Designing a minibinder for tubulin-specific chaperone A

The target is tubulin-specific chaperone A from Coccomyxa.

Target sequence: MDAADLRLLKIKTGSLNRLKKELGLYKQEEEQERQKVARMKSENADYHDIKHAENVLEEATRMIPDTRQRLEGALQDLSNFMSGLKEEAASAEELATAKEAASAAQLALQ

Starting binder sequence: DEDEEEREKIRIIEEEDKEMFEDVSDDIDIFADMAEETDDFESQLRLLRIAINLLEDFIRIIRRRQRRRRRRRILRRRRRRRRRRRRRRRRQ

Co-folded model of the target and the binder:
């Protein structure tokens, strides 16, 4: 693998993984805060505590479509880059890592 | 219990943000090296465009996480103030 191709592969893989982690974080927060809000309302919790949980839920819900779109773009970019690499030019380790990241991103987007 | 759970969430997020910043800083150094190694102007512009896109995504992620942390701190301070006032009323 060309030294420039290796560096770009690592960078694009890292960028993809950061966006995937961010999407997972917002999805987890959305689910947790939705359940928390429902529980707090059923227990007549303090109004300001309920409002805080609702604000966190609203932010997570709003960020998911935006983060998904960016993750889709990063996945397309990495996939296009890998398809342009020559078979013998790719390092087995770095290419395998990138393919694993792409597969994980595809699952996260489902 | 909720206060401790919230503090642990904030600590985890802050550590992740630190690691992410370090990773992106390393990527920027790599782009600088690649640009210096290239003397073809069109190739330098392509590298800069890629670096700009990477930084834009990173900045969006970090700014949103920082705003979220700031919001959590403000609401925690409001909750603590309310608890102190309720405790003072019960003592009187």
């Amino acid at each position: 693998m060309d030294a420039a191709d290796l560096r770009l592969l690592k960078i694009k893989t890292g960028s993809l993984n950061r966006l995937k982690k961010e999407l997972g974080l917002y999805k987890q927060e959305e689910e947790q805060e939705r359940q928390k809000v429902a529980r707090m309302k059923s227990e007549n919790a303090d109004y300001h505590d309920i409002k805080h949980a609702e604000n966190v839920l609203e932010e997570a819900t709003r960020m998911i479509p935006d983060t998904r779109q960016r993750l889709e773009g990063a996945l397309q970019d990495l996939s296009n880059f890998m398809s342009g690499l020559k078979e013998e030019a790719a390092s087995a380790e770095e290419l395998a890592t990138a393919k694993e990241a792409a597969s994980a991103a595809q699952l996260a987007l489902q | 219990d909720e206060d401790e759970e919230e503090r642990e969430k904030i600590r985890i997020i802050e550590e992740e943000d630190k690691e992410m910043f370090e990773d992106v800083s390393d990527d920027i150094d790599i782009f600088a090296d690649m640009a210096e190694e290239t003397d073809d102007f069109e190739s330098q512009l392509r590298l800069l465009r890629i670096a700009i896109n990477l930084l834009e995504d990173f900045i969006r992620i970090i700014r949103r996480r920082q705003r979220r942390r700031r919001r959590r701190r403000i609401l925690r301070r409001r909750r603590r103030r309310r608890r102190r006032r309720r405790r003072r009323r019960r003592r009187q």

All structures here are computed, and every gain, loss or lack of change in binding is a prediction rather than a measurement.

Trial 1. What does I10->Y, in helix 1 of the starting binder, do?

Result: Predicted affinity rises sharply, and this design becomes the current lead. Neither isoleucine nor tyrosine keeps a steady contact with the target, but the binder shifts. Its K9 and E19 gain salt bridges to target E33 and K21, while its F31, M34 and I61 leave target I11, A4 and L19. The benefit may come from this repositioning, though the contacts do not show why tyrosine causes it.

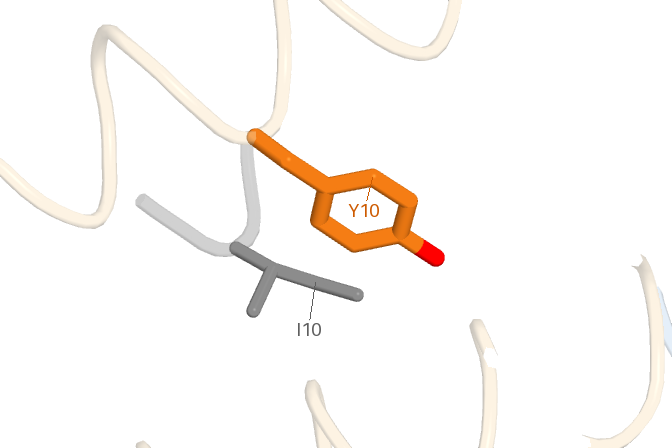
I10->Y, with no target residue near enough to draw; close-ups show the old side chain in gray, the new in orange and target residues in blue. Each close-up shows one of several predicted models, with close polar atoms joined by dashes; the text counts only contacts that most of the models share.

Trial 2. With Y10 in place, how does R71->L in helix 2 fare?

Result: The mutant is predicted to bind worse than the current lead. Binder R71 forms salt bridges with target E29 and E59 and lies against H52 and V56, whereas leucine only grazes H52. Binder R68 picks up a bridge to E29, but apparently cannot replace a long, positive side chain that spans both glutamates.

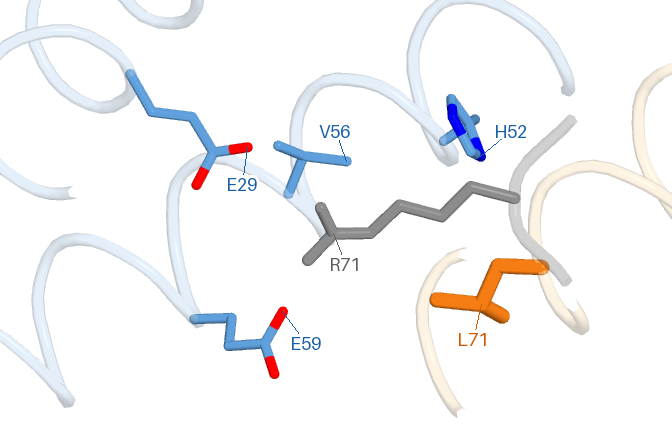
R71->L with target E29, H52, V56 and E59.

Trial 3. What follows from R60->M in helix 2?

Result: This mutation is predicted to diminish binding. Binder R60 pairs with target E22 despite lying close to the like-charged target R70. Methionine touches target M63 and R70 but cannot form the salt bridge, and the binder moves, losing the K9 and E19 bridges from trial 1. The attraction to E22 seems to outweigh any nearby repulsion.

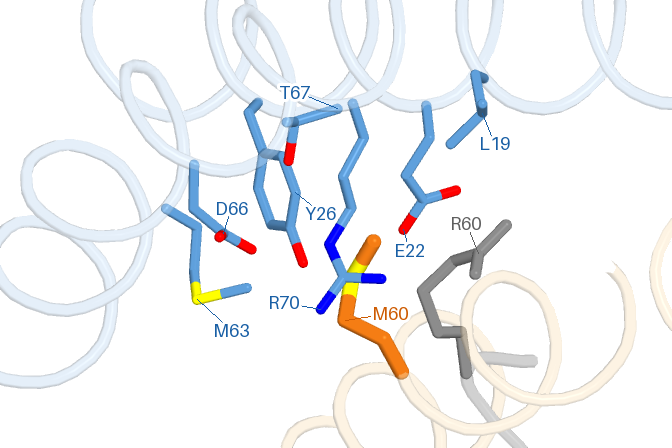
R60->M with surrounding target residues, including E22, M63 and R70.

Trial 4. What happens with D57->E, which lengthens an acid in helix 2?

Result: Predicted affinity rises, and the design carrying Y10 and E57 becomes the current lead. Aspartate forms a salt bridge with target R18. Glutamate keeps it and also reaches target S15, resting against it and making a hydrogen bond. That added reach probably pays for bringing a negative charge near target E22. Elsewhere, binder M20 gains contact with E22, and binder K9 trades target E33 for Q32.

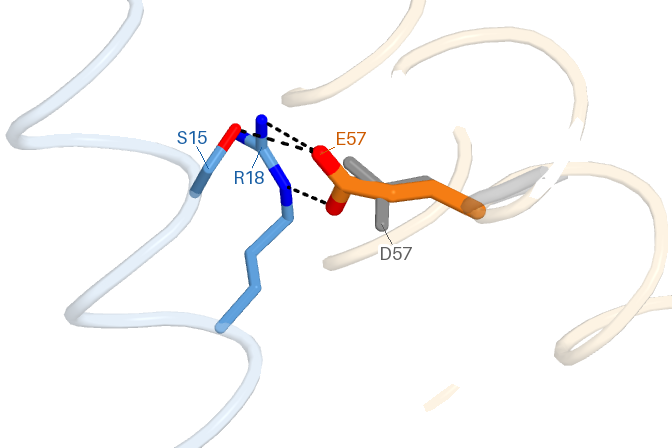
D57->E with target S15 and R18.

Trial 5. How does shortening an acid in helix 1, E16->D, affect the current lead?

Result: It is predicted to bind much worse. Binder E16 only brushes target K21 and L25, while aspartate makes a salt bridge with K21. However, the binder shifts, and its M20 loses target K21 and E22. The new bridge may come at the expense of a better overall fit.

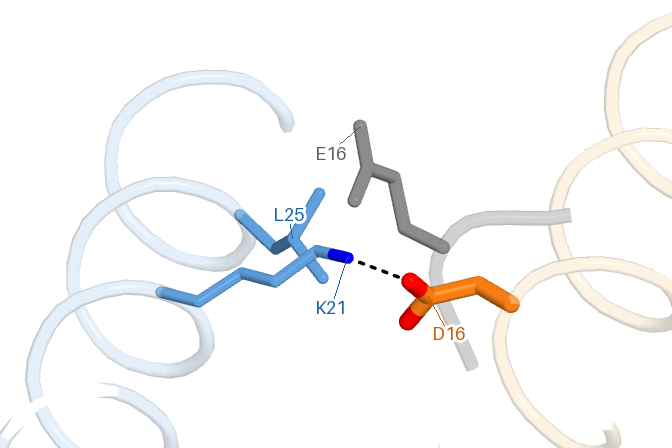
E16->D with target K21 and L25.

Trial 6. What is the effect of the polar, uncharged replacement R60->Q?

Result: Predicted affinity falls steeply. Glutamine stays against target R70 but gives up the salt bridge to target E22, which binder M20 also stops touching. As with methionine, the missing positive charge is a likely cause, although the contacts do not explain why glutamine costs more.

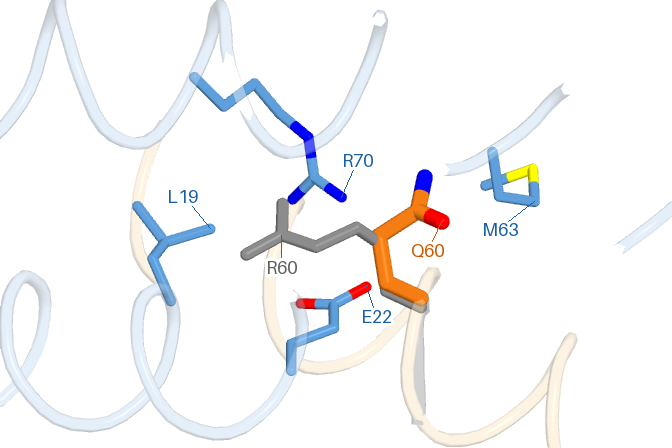
R60->Q with target L19, E22, M63 and R70.

Trial 7. What does I30->V in helix 1 do?

Result: Predicted binding is essentially unchanged, so the current lead keeps I30. Both side chains sit against target R7, K10 and I11. Valine is one carbon smaller but similarly branched and nonpolar, which appears sufficient for this patch.

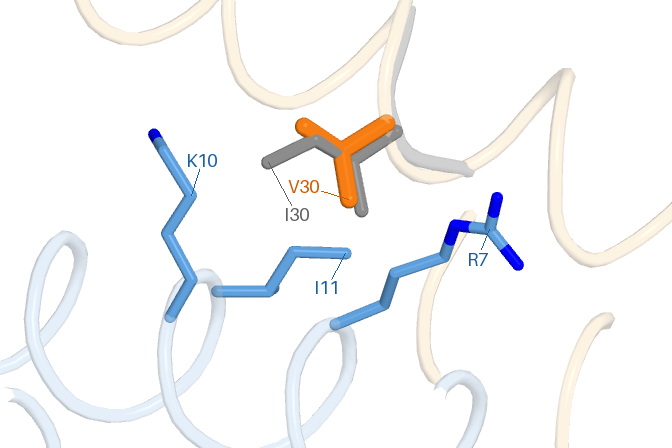
I30->V with target R7, K10 and I11.

Trial 8. How does adding a hydroxyl in helix 1, F31->Y, turn out?

Result: The mutation is predicted to diminish binding greatly, and the model cannot place the binder reliably. In the current lead, binder F31 makes only glancing contact with target I11. A hydroxyl could be awkward near this nonpolar residue or could disturb the binder's own core, but without a trustworthy structure the cause stays open.

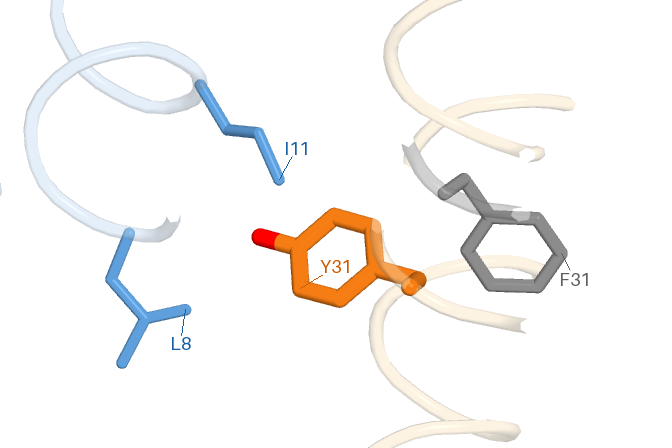
F31->Y with target L8 and I11.

Trial 9. What comes of reversing a charge in the binder's helix 2 with R70->D?

Result: Predicted affinity holds about level, and the mutation is not kept. Binder R70 scarcely reaches target E59, and aspartate has no lasting target contact. This position seems too peripheral for its charge to matter much, unlike the neighboring binder R71.

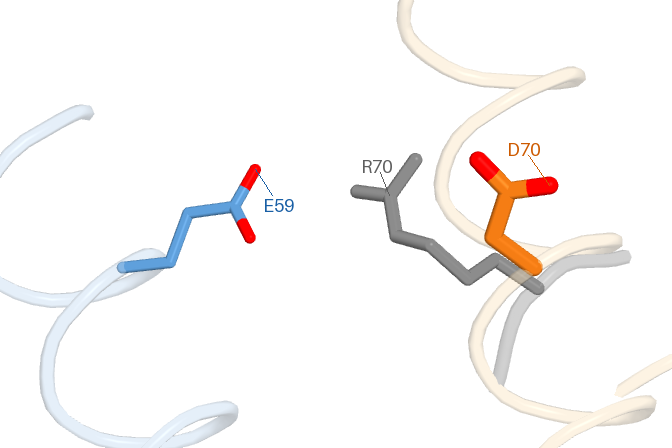
Binder R70->D with target E59.

Trial 10. What does E2->Q, at the start of helix 1, change?

Result: The mutant is predicted to bind about as well as the current lead, which stays. Binder E2 lies along target R39 and forms a salt bridge with it. Glutamine keeps the contact and substitutes a hydrogen bond, suggesting that a polar partner of this length serves without a charge.

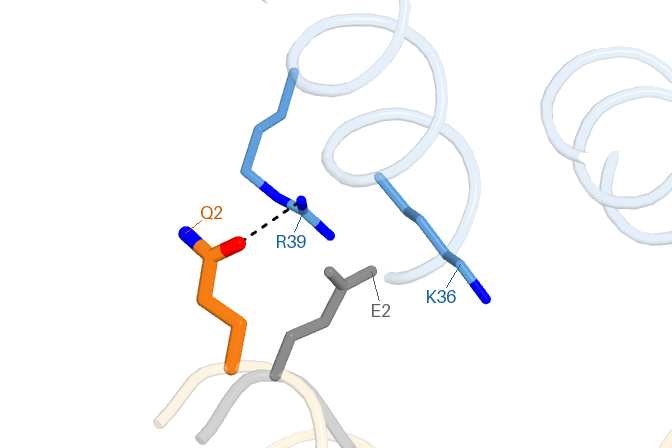
E2->Q with target K36 and R39.

Trial 11. How does D23->W in helix 1 fare?

Result: Predicted affinity falls a long way. Binder D23 forms a salt bridge with target R18, whereas tryptophan merely rests against that arginine. Farther along the helix, binder E2 and E6 lose their bridges to target R39 and K36. A bulky neutral ring seems a poor substitute for an acid here.

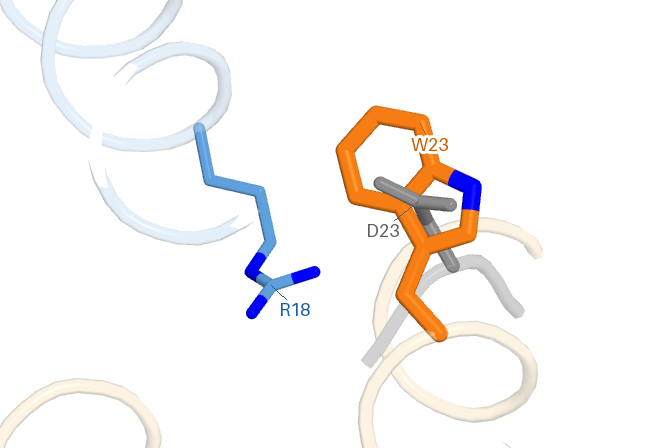
D23->W with target R18.

Trial 12. What happens when binder position 16 takes an aromatic ring, E16->Y?

Result: This design is predicted to bind far worse. Tyrosine leans on target K21, which glutamate hardly touches, but the binder shifts and its E2 and E6 bridges break. As with aspartate at this position, binder F31, M34 and E57 settle against target I11, A4 and L19. Both replacements may therefore promote a similar, less favorable arrangement.

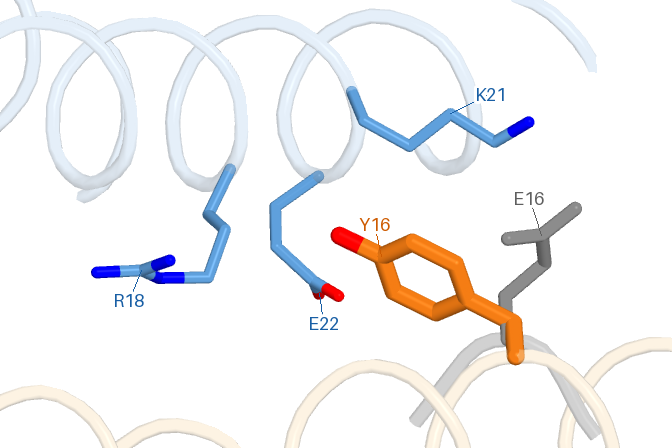
E16->Y with target R18, K21 and E22, the old binder superimposed on the new pose.

Trial 13. What is the effect of R60->H?

Result: Histidine is predicted to diminish binding. It keeps the contact with target R70, but it is shorter than arginine and mostly uncharged at neutral pH, and the bridge to target E22 disappears. Methionine, glutamine and histidine all share this loss, which points to the charge pair as the reason arginine is favored.

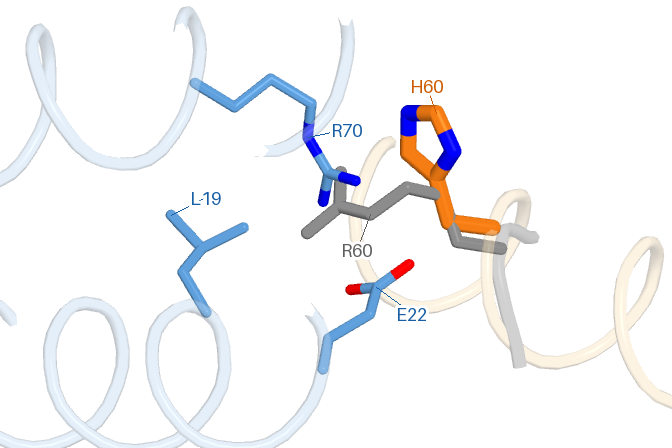
R60->H with target L19, E22 and R70.

Trial 14. How does the larger side chain of L75->F, in helix 2, perform?

Result: Predicted affinity barely moves, and L75 stays. Leucine sits against target H52, and phenylalanine extends that contact to D49. Meanwhile, binder R82 gains a bridge to target D46, but binder R67 loses its hydrogen bond to Y26 and R71 its bridge to E29. The gains and losses may cancel.

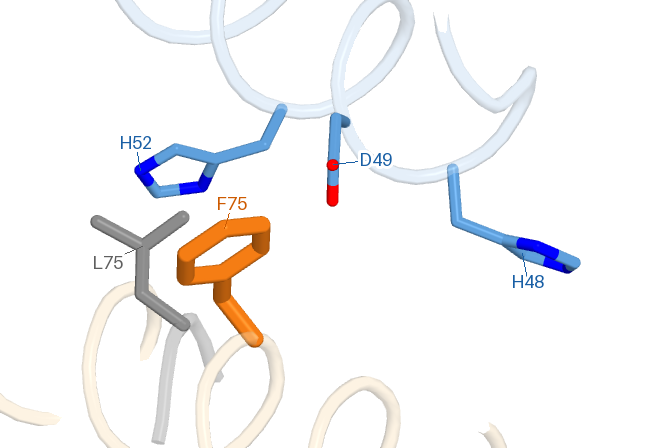
L75->F with target H48, D49 and H52.

Trial 15. What does R82->L, farther along helix 2, do?

Result: Binding is predicted to stay much the same, so the current lead stands. Binder R82 forms a salt bridge with target D49, while leucine makes no persistent contact. Binder R78 takes over the pairing with D49, which may explain why this arginine is dispensable.

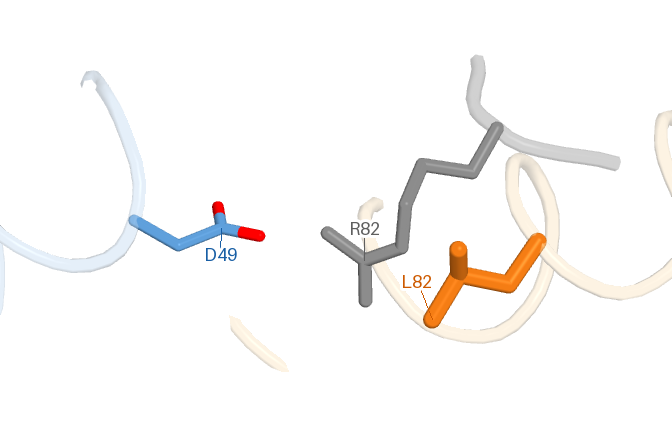
R82->L with target D49.

Trial 16. What follows from removing a helix 2 side chain with R78->G?

Result: There is no real change in predicted affinity, and R78 is retained. Its contact with target H48 vanishes with glycine, while binder R85 gains a bridge to target D46. This arginine-rich stretch appears to have spare partners for the target's acids.

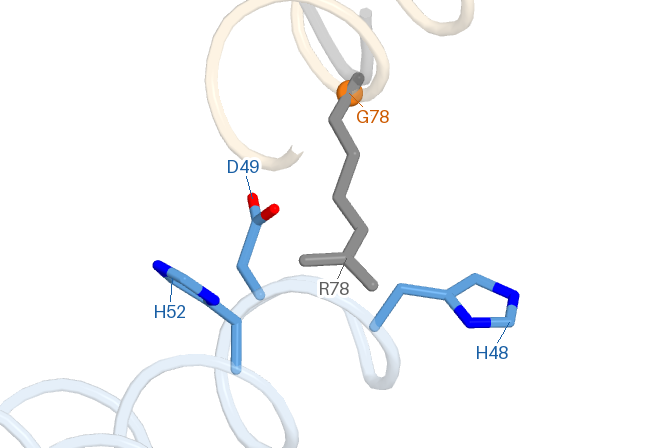
R78->G with target H48, D49 and H52.

Trial 17. How does the charge reversal E57->R turn out?

Result: Predicted affinity falls heavily. Binder E57 engages target S15 and R18. Arginine abandons both, pairing with target E22 and approaching the positive target R70. The binder shifts, and its E2 and E6 bridges are lost. Together with trial 4, this suggests that position 57 is best used for an acid facing R18.

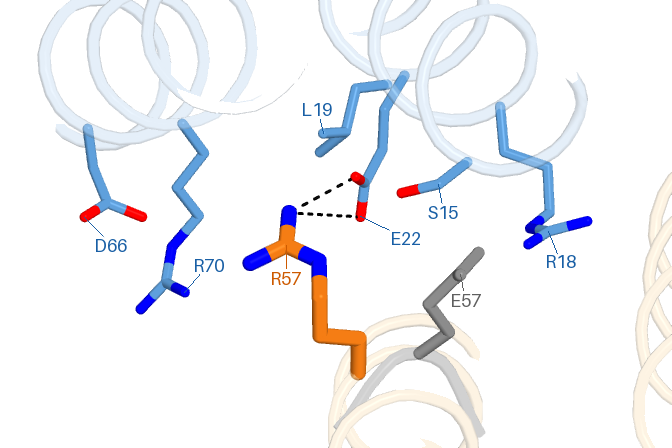
E57->R with nearby target residues, including S15, R18, E22 and R70.

Trial 18. What does the longer acid of D23->E do?

Result: Predicted binding remains comparable, and the mutation is not adopted. Glutamate preserves the salt bridge to target R18 and adds some side-chain contact with it. Set beside the tryptophan result, this suggests that charge matters more than exact length at binder position 23.

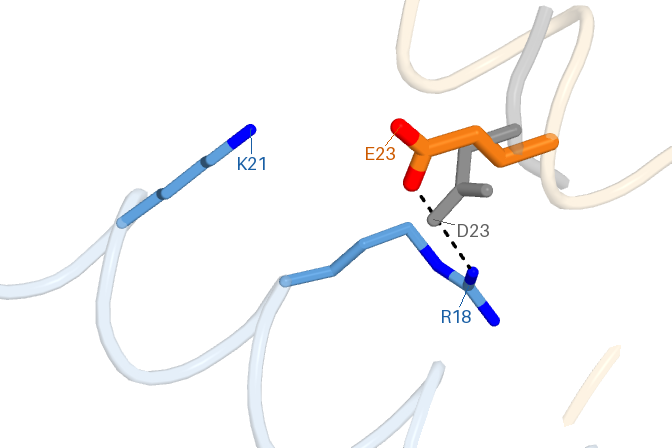
D23->E with target R18 and K21.

The best design overall is the one from trial 4, carrying I10->Y and D57->E. It is predicted to bind far better than the starting binder, and its interface is modelled with confidence.

Final binder sequence: DEDEEEREKYRIIEEEDKEMFEDVSDDIDIFADMAEETDDFESQLRLLRIAINLLEEFIRIIRRRQRRRRRRRILRRRRRRRRRRRRRRRRQ

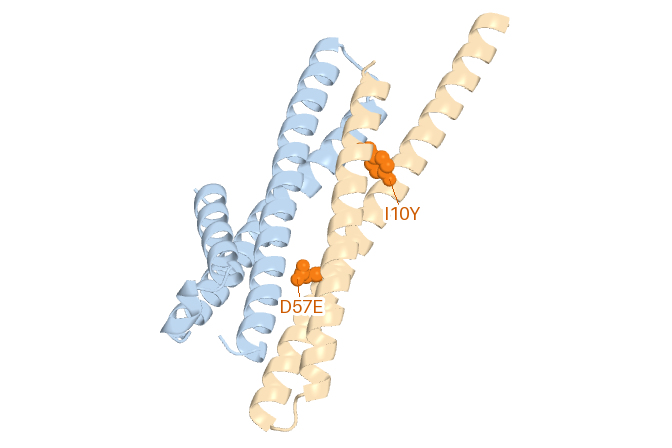
The final complex, with the target in pale blue, the binder in pale orange and side chains that differ from the start as orange spheres.

The predictions favor a binder that matches the charges along the target's helices. Target R18 draws acids at binder positions 23, 27 and 57. Either acid serves at 23, while glutamate is preferred at 57, where it also reaches target S15. Arginine is favored at binder 60, facing target E22, and at 71, spanning target E29 and E59. Binder R64 and R67 add contacts with target E22, Y26 and E59, though neither is tested by mutation.

Nonpolar binder residues complete the modelled interface. I30, M34 and I50 cover the patch around target L8 and I11, M20 lies against target R18, K21 and E22, and I74 and L75 meet target H52. Valine is tolerated at binder 30 and phenylalanine at 75. Binder positions 2, 70, 78 and 82 each accept the one replacement tried.

The predictions also favor Y10, E16 and F31 in the binder, although these touch the target little or not at all. They argue against tyrosine at 31, aspartate or tyrosine at 16, tryptophan at 23, a positive charge at 57, and giving up the arginine at 60 or 71, even when the replacement makes a new contact of its own.